Varying an antibody against the KH domain of ribosomal protein uS3

The target is the type-2 KH domain of uS3, a protein of the small ribosomal subunit, from Synechococcus sp. The site spans beta strands, neighboring helices and nearby loops, and mixes hydrophobic side chains with charged ones.

Target sequence: IRKFIHKKYGSAGISDVLIARKADQLEVELKTARPGVLVGRQGSGIEELRSGIQKTIGDSSRQVRINVVEVE

Starting antibody Fv, with chains VH and VL: VH: QVQLVQSGAEVKKPGSSVKVSCKASGGTSRKDRAHWVRQAPGQGLEWMGGIVPYYGNADYNQRFKGRVTITADESTSTAYMELSSLRSEDTAVYYCARTNLTLTPLRLDFYWGQGTLVTVSS VL: DIVMTQTPLSLSVTPGQPASISCRSSQSLFEEDANIDLHWYLQKPGQSPQLLIYFLSYRYSGVPDRFSGSGSGTDFTLKISRVEAEDVGVYYCMQSYERPYTFGQGTKLEIK

A model of the two together, with the target as the first chain:
């Protein structure tokens, strides 16, 4: 998961990726100084990010929640 | 529902310091970012800095040249802003705000405190 | 620091008529493959500011669809298709592209 995220957002300045597994959910936290890069133009990259994470874990039944923490 | 409650109004003399608190209640995300924004009477808004209480690292607007210190107590969901070496031009309403961004689905949560008037008079 | 310049500084509008507020940044907020870090706030008389529009064009929860934001590069616009009495207040643009975050000087909207 970390490798996929860093490959997708290499220029975004992601300083850390935190992953927490809950019952039916995977929570992914992205720390960045530039939230707008993660949103992408009109949200264009969000679905690609979510589906890529689901592919990486190989479990389409698990919902993926992606949170952003804005840091310096 | 989330509420941000700030400490009460203060009257200060030039050269002193003020510390304003901002407590979040009502189910905030533990990693929300807190911001401090001030507004001098009859004027616009000025960003002072911010902190993520869970992580504790603060960032600042350099206009304040080290006069501002932003801290937090994650266990009480409270952020603090301390402004030192007060001048008359520091008379303003000081607002806190908390933000949380999620991508799936895309949603920004954004809450403001009620403001704290700080009056600096000689 | 990025300077945000709003025009007009004051606007008087007949109810039901459109309004348009301009915001210009001193440098481009555009970055390829990124959303634009430009946001709009309303401060109603005697109240804290409230978020209207974030990332250029997304309406905050509860904001009527008569509010819309647009723009590119350095030029941004908030439009109100039909002004209502509850829209009275001061409107601010704000950039979060780089620190320090900066606001425009505000546009006061009044009803004629």
């Amino acid at each position: 998961i970390r490798k996929f995220i860093h490959k997708k957002y290499g220029s975004a300045g992601i300083s850390d990726v935190l992953i927490a597994r809950k019952a039916d959910q995977l929570e992914v936290e992205l720390k960045t100084a530039r939230p707008g890069v993660l949103v992408g133009r009109q949200g264009s990259g969000i679905e690609e990010l979510r589906s890529g994470i689901q592919k990486t874990i190989g479990d389409s039944s698990r919902q993926v929640r992606i949170n952003v923490v804005e840091v310096e | 529902q989330v509420q941000l409650v700030q400490s009460g109004a203060e009257v200060k003399k030039p050269g002193s310091s003020v510390k304003v608190s901002c407590k979040a209640s009502g189910g905030t995300s533990r990693k929300d970012r807190a911001h401090w924004v001030r507004q001098a009477p009859g004027q616009g808004l000025e960003w002072m800095g911010g902190i993520v209480p869970y992580y504790g690292n603060a960032d600042y607007n350099q206009r304040f040249k080290g006069r501002v210190t932003i801290t937090a107590d994650e266990s009480t969901s409270t952020a603090y802003m301390e402004l030192s070496s007060l001048r008359s031009e520091d008379t303003a309403v000081y607002y806190c705000a908390r933000t949380n961004l999620t991508l799936t689905p895309l949603r920004l949560d954004f809450y403001w405190g009620q403001g704290t008037l700080v009056t600096v008079s000689s | 620091d990025i300077v945000m310049t709003q025009t007009p500084l004051s606007l008087s509008v007949t109810p039901g008529q459109p309004a348009s507020i301009s915001c210009r940044s001193s440098q481009s907020l555009f970055e390829e493959d990124a959303n634009i870090d430009l946001h709009w706030y309303l401060q109603k008389p005697g109240q804290s500011p409230q978020l209207l529009i974030y990332f250029l064009s997304y309406r905050y929860s509860g904001v009527p669809d008569r509010f819309s934001g647009s723009g590119s590069g350095t030029d941004f616009t908030l439009k109100i298709s039909r002004v209502e009495a509850e829209d009275v207040g001061v409107y601010y643009c704000m950039q979060s592209y780089e620190r320090p975050y900066t606001f425009g000087q505000g546009t006061k909207l009044e009803i004629k």

All structures and binding changes here come from computer predictions, and none is measured. Residues are numbered sequentially along each chain rather than by an antibody scheme. Each design adds one mutation to the parent, the best design so far, and is compared with it.

What does VL D33N do? This aspartate in CDR-L1 only grazes target V37, G40 and R41. Predicted binding is essentially unchanged, and the parent stays. The asparagine grazes the same residues, while VH K31 loses its packing against target V69. The negative charge seems to matter little at this fringe position.

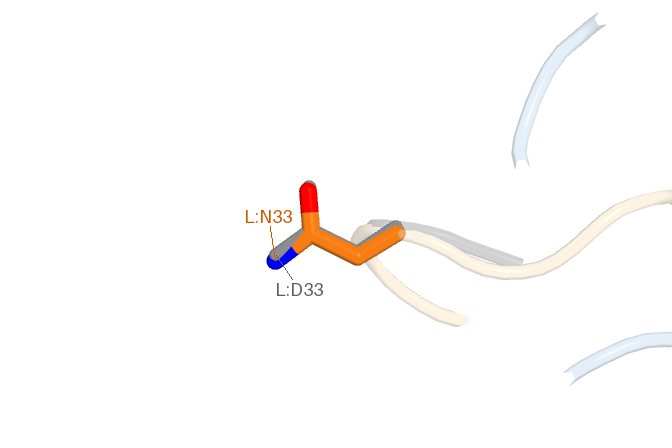
VL D33N, with the old side chain gray and the new one orange; target residues, blue in close-ups, are too distant to be drawn here. Each close-up shows one of several predicted models, with close polar atoms joined by dashes; the description keeps to bonds found in a majority of the models.

What happens when VL Y97F removes a hydroxyl in CDR-L3? The tyrosine rests against target R34. Predicted affinity is about the same, so the mutation is not kept. Phenylalanine still meets target R34, and VL D37 gains a hydrogen bond to the backbone of target G36. The hydroxyl appears dispensable.

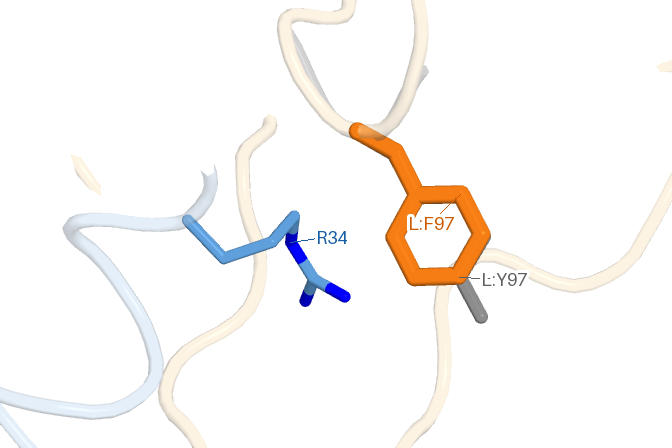
VL Y97F beside target R34.

How does VH L103R fare? This CDR-H3 leucine sits against target I46, I66 and V68, and its backbone hydrogen-bonds to that of I66. Predicted affinity is far lower, and leucine stays. The model cannot place this variant reliably, so there are no new contacts to read. A long, charged side chain is probably hard to accommodate among hydrophobic neighbors that cannot replace the water around it.

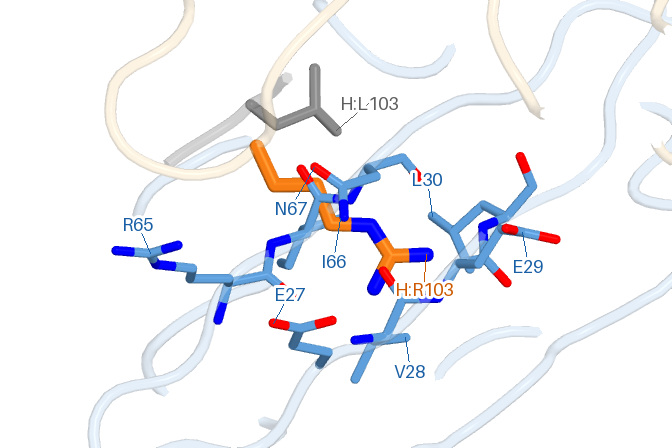
VH L103R laid onto the parent's pose, near target V28, E29, L30, I66 and N67.

What about VH K31S, in CDR-H1? The lysine forms a salt bridge with target E29 and lies against both E29 and V69. Predicted binding is improved, and this design becomes the parent. Serine only brushes the target, but neighboring VH R30 now forms a salt bridge with target E29, and VH Y55 gains packing against that glutamate. The smaller residue may make room for its neighbors to engage E29 more favorably than the lysine does.

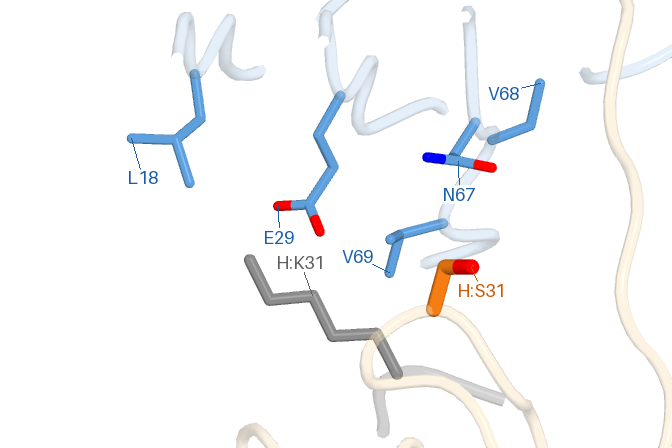
VH K31S with target L18, E29, N67, V68 and V69.

What follows from VH Y55Q? This CDR-H2 tyrosine hydrogen-bonds to target E29 and lies across target E29, K31 and V69. The variant is expected to be a weaker binder and is set aside. Glutamine makes only glancing contact with target K31, V69 and V71. VH Y54 picks up a hydrogen bond to target E29, but the VH R30 salt bridge disappears. A flexible amide apparently cannot cover this surface as the broad ring does.

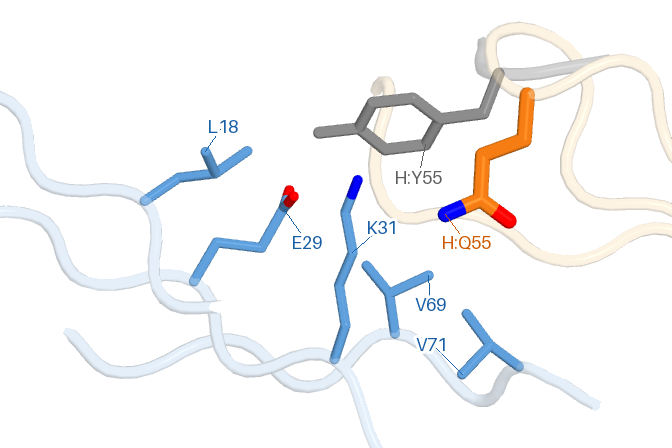
VH Y55Q with target L18, E29, K31, V69 and V71.

Does adding a hydroxyl through VL A34S matter? The alanine, in CDR-L1, touches target V37. Predicted binding hardly moves, so the parent is retained. Serine keeps that contact and adds hydrogen bonds to the backbone of target G36 and V37. These may only repay the cost of taking the polar groups out of water.

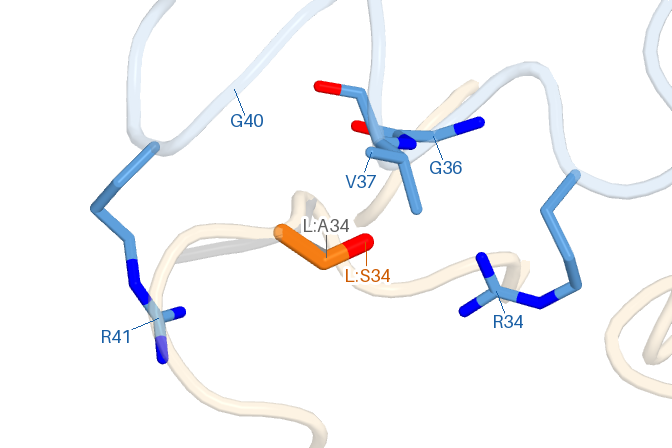
VL A34S near target R34, G36, V37, G40 and R41.

What does VL Y97L do? It swaps the aromatic ring that leans on target R34 for a smaller, branched side chain. Predicted affinity stays about level, and tyrosine remains. Leucine scarcely reaches the arginine. Together with the phenylalanine result, this suggests that neither the hydroxyl nor the ring contributes much.

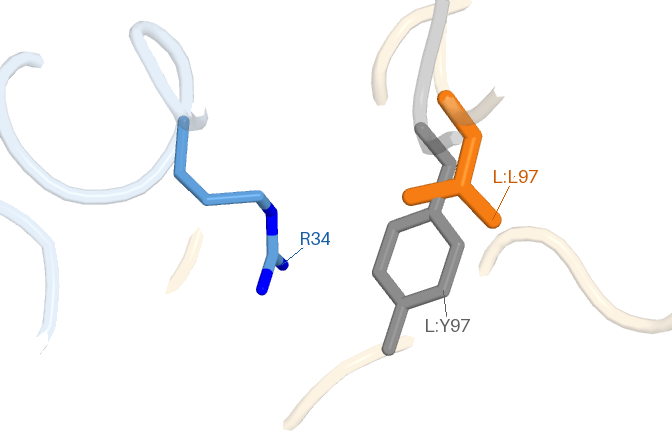
VL Y97L beside target R34.

How does VL D33T compare? The parent's aspartate is only loosely in touch with target V37, G40 and R41. Predicted binding is effectively unchanged, and the mutation is not carried forward. The threonine's backbone forms a hydrogen bond with that of target R41, but at the edge of the interface such a bond probably has to compete with water.

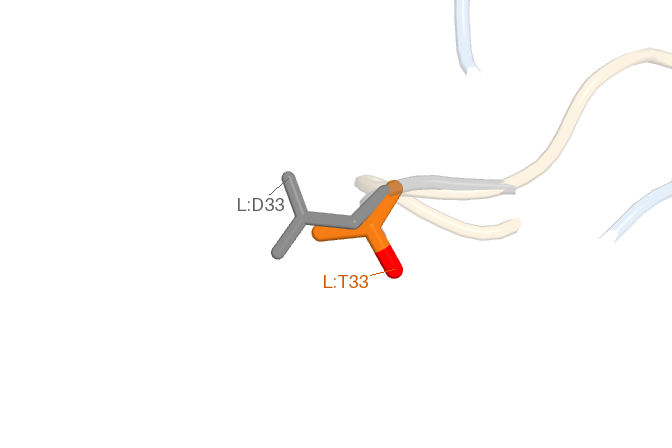
VL D33T, with no target residue close enough to be drawn.

What is the effect of VL F55S? This CDR-L2 phenylalanine covers target P35, G36 and V39, on a helix. Predicted affinity is lower, so phenylalanine stays. Serine has no persistent contact with the target, and VL N35 loses both its packing and its hydrogen bond to target G40. The ring likely supplies hydrophobic contact while helping to seat the helix against CDR-L1.

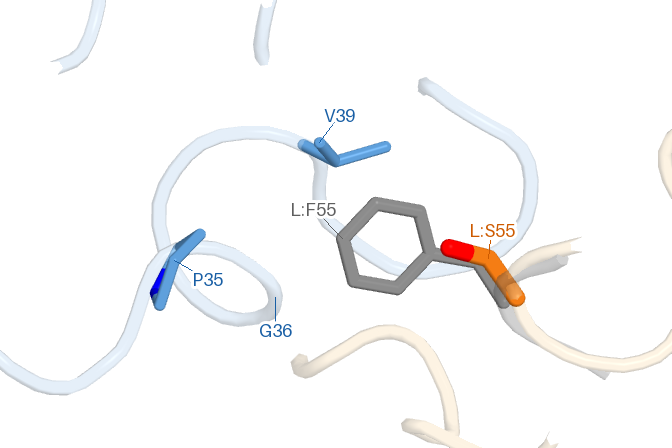
VL F55S with target P35, G36 and V39.

What happens with VH T104L, in CDR-H3? Threonine nestles against target R50 and I66 and hydrogen-bonds to the backbone of target V64 and I66. Predicted binding is reduced, and the mutation is dropped. Leucine touches the same residues but has no hydroxyl to make those bonds. The loop's other contacts also shift: VH T102 gains a hydrogen bond to target N67, VH L103 trades target I46 for V39, and VH L106 loses target V39. A small polar residue seems to suit this strand better than extra hydrophobic bulk.

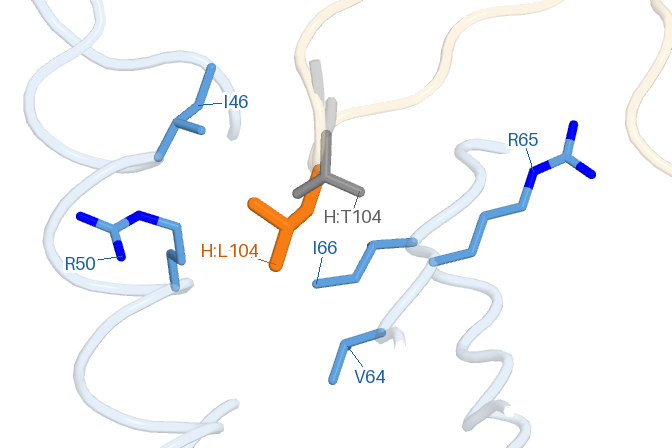
VH T104L with target I46, R50, V64, R65 and I66.

What if VH L103I moves just the branch point of a side chain? The leucine contacts target I46, I66 and V68, with a backbone hydrogen bond to I66. This design is expected to be a much weaker binder, and the parent stands. Isoleucine keeps the backbone bond and the contacts with target I66 and V68, but meets L38 in place of I46. Elsewhere, VH T102 gains a hydrogen bond to target N67 and VL Y58 loses packing against target Q42. These modest changes do not fully explain so large a drop, though branching next to the backbone may fit poorly here.

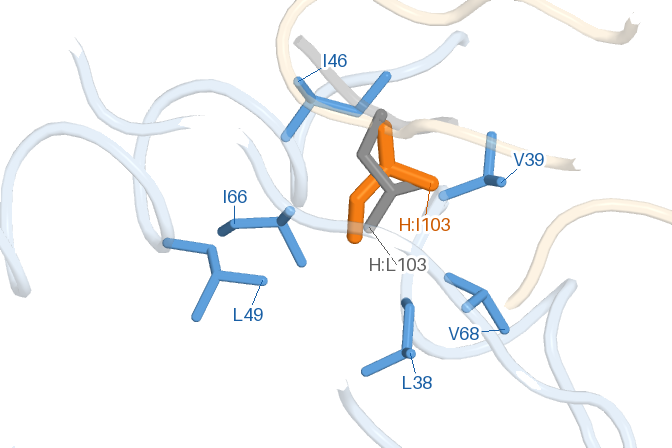
VH L103I among target L38, V39, I46, L49, I66 and V68.

And VH L103V? This shortens the side chain that reaches target I46, I66 and V68 while keeping it hydrophobic. Predicted affinity is far lower, and leucine is again retained. No dependable structure of the complex emerges. Valine branches early, like isoleucine, and has less reach. With arginine also faring badly, the position appears to need leucine's shape as well as its nonpolar character.

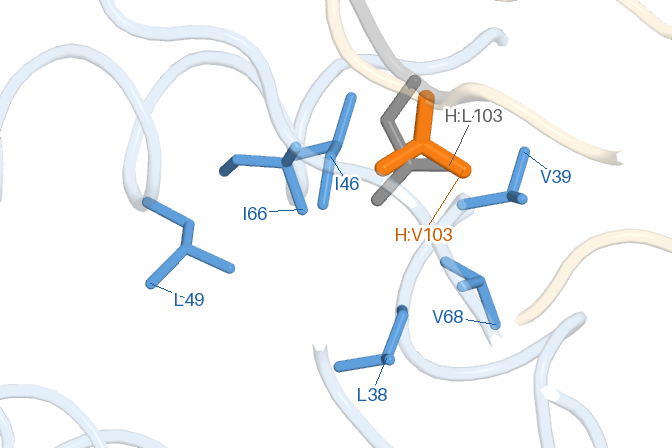
VH L103V with target L38, V39, I46, L49, I66 and V68.

How does VL D33N behave now that the parent carries VH K31S? The aspartate still skims target V37, G40 and R41. Once more, predicted binding is about the same and the mutation is left out. Asparagine makes the same light contacts, while VL N35 loses packing against target G36. Every substitution tried here points to a tolerant position.

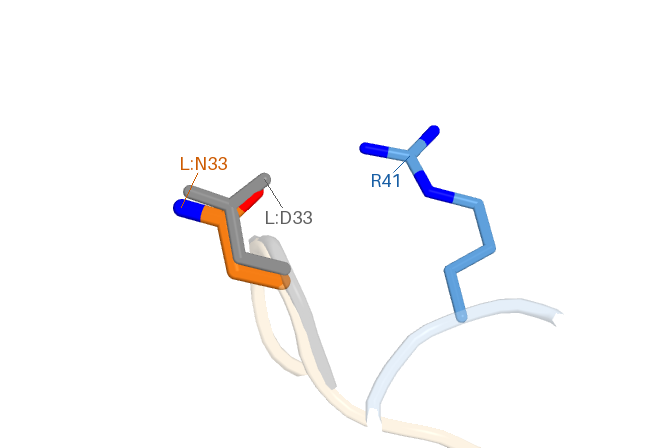
VL D33N near target R41.

What does VH L101D do in CDR-H3? The leucine lies against target V68, and their backbones share a hydrogen bond. Predicted binding is sharply reduced, so the parent is kept. The modelled complex is too uncertain to give new contacts. A plausible cause is the cost of burying a carboxylate beside a hydrophobic valine.

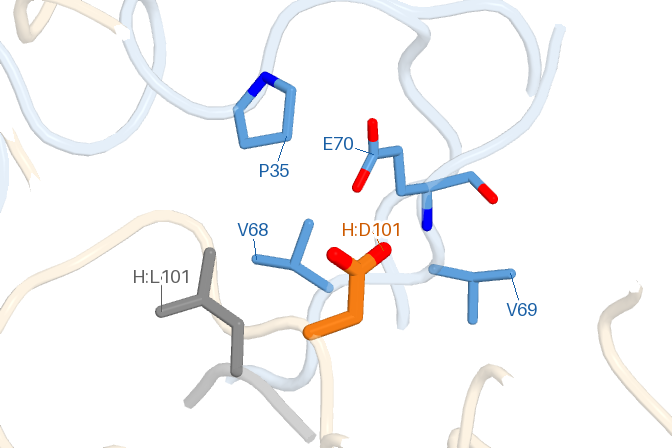
VH L101D laid onto the parent's pose, near target P35, V68, V69 and E70.

What comes of VL N35A? This CDR-L1 asparagine contacts target G36, V39 and G40. Its backbone hydrogen-bonds to that of G36, and its side chain to the backbone of G40. Predicted affinity is higher, and this design, which also carries VH K31S, becomes the parent. Alanine keeps the backbone bond and the packing against target G36 and V39 but gives up G40, while VL F55 loses contact with target G36. The contacts alone do not explain the gain. Perhaps fitting the amide into this space costs more than its hydrogen bond returns.

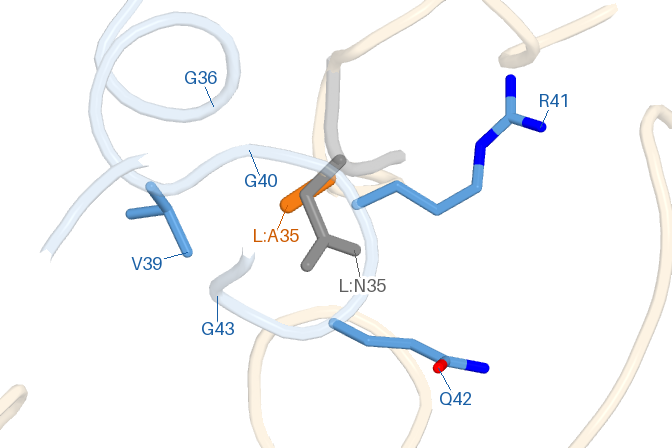
VL N35A with target G36, V39, G40, R41, Q42 and G43.

What happens when VH D59K reverses a charge in CDR-H2? The aspartate touches target E72, putting negative charges close together. Predicted affinity is far lower, and aspartate stays. Lysine still touches E72 but forms no salt bridge. VH Y55 loses packing against target E29, and VH L103 loses a contact it makes with target L38 in the current parent. The aspartate may help to organize the antibody's own loops, although the contacts leave the cause uncertain.

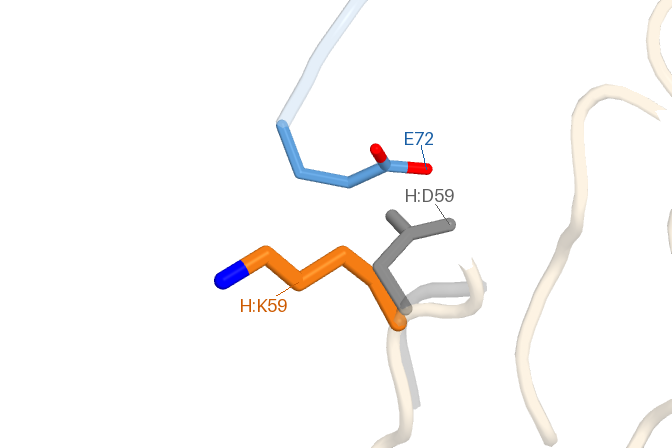
VH D59K beside target E72.

How does VH L101V fare? The leucine meets target V68 through both side-chain packing and a backbone hydrogen bond. The variant is expected to be a weaker binder and is not kept, though the drop is smaller than with aspartate. Valine preserves both interactions, and VL F55 regains contact with target G36, so no missing contact accounts for the result. Staying hydrophobic probably helps, with leucine filling the space better.

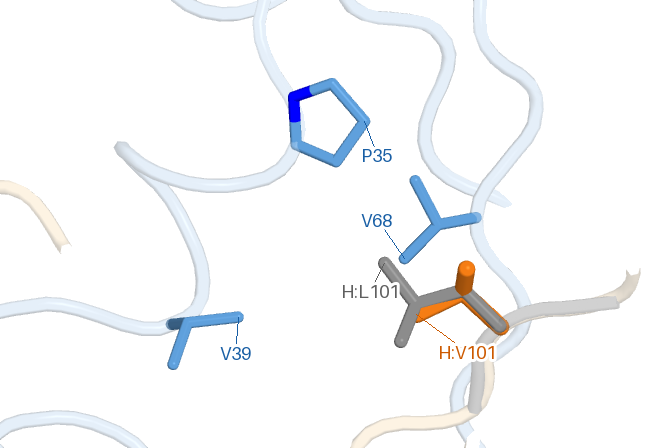
VH L101V with target P35, V39 and V68.

What does VL Y101R change? This CDR-L3 tyrosine hydrogen-bonds to target E70. Predicted binding is about unchanged, and the parent remains. Arginine forms a salt bridge with E70, while VL Y58 loses its hydrogen bond to the backbone of target Q42. Since VL R99 already pairs with that glutamate, another positive charge may add little.

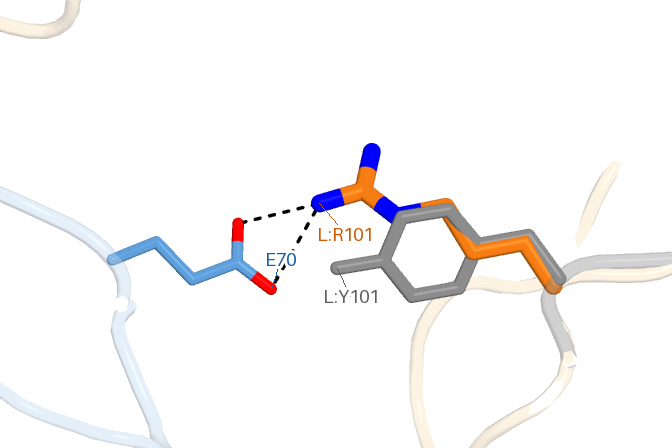
VL Y101R beside target E70.

The best design overall carries VH K31S and VL N35A. It is expected to be a much stronger binder than the start, and its interface is predicted with moderate confidence.

Final antibody Fv: VH: QVQLVQSGAEVKKPGSSVKVSCKASGGTSRSDRAHWVRQAPGQGLEWMGGIVPYYGNADYNQRFKGRVTITADESTSTAYMELSSLRSEDTAVYYCARTNLTLTPLRLDFYWGQGTLVTVSS VL: DIVMTQTPLSLSVTPGQPASISCRSSQSLFEEDAAIDLHWYLQKPGQSPQLLIYFLSYRYSGVPDRFSGSGSGTDFTLKISRVEAEDVGVYYCMQSYERPYTFGQGTKLEIK

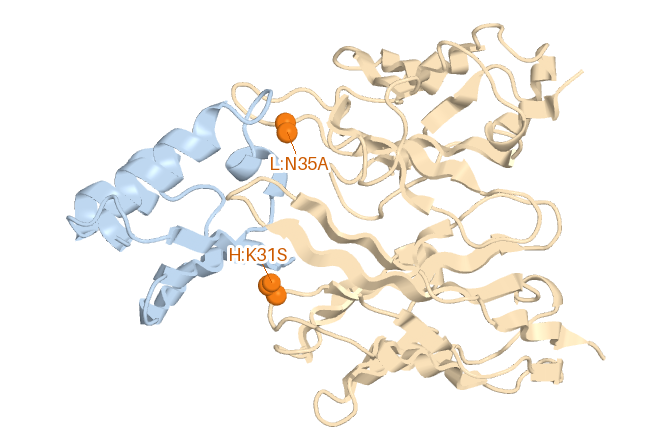
The whole final complex, with the target pale blue, the antibody pale orange, and the side chains from VH K31S and VL N35A as orange spheres.

So what does this target want from a binder? The predictions favor a CDR-H3 that pairs its backbone with the target strand at I66 and V68 and covers the adjacent hydrophobic surface. That means leucine at VH 103 and VH 101, and threonine at VH 104 to bond with the target backbone. They also favor aromatic rings at VH Y55, over target E29, K31 and V69, and at VL F55, against the helix bearing target V39. Small residues are preferred at VH 31 and VL 35, where serine and alanine outperform larger residues that make more direct contact. VL 33, 34, 97 and 101 tolerate the substitutions tried, with no clear predicted gain.

The predictions argue against arginine at VH 103, aspartate at VH 101, and early-branching side chains at either. They also disfavor leucine at VH 104, smaller polar residues in place of the rings at VH 55 and VL 55, and lysine at VH 59, however inviting the nearby target E72 makes it look.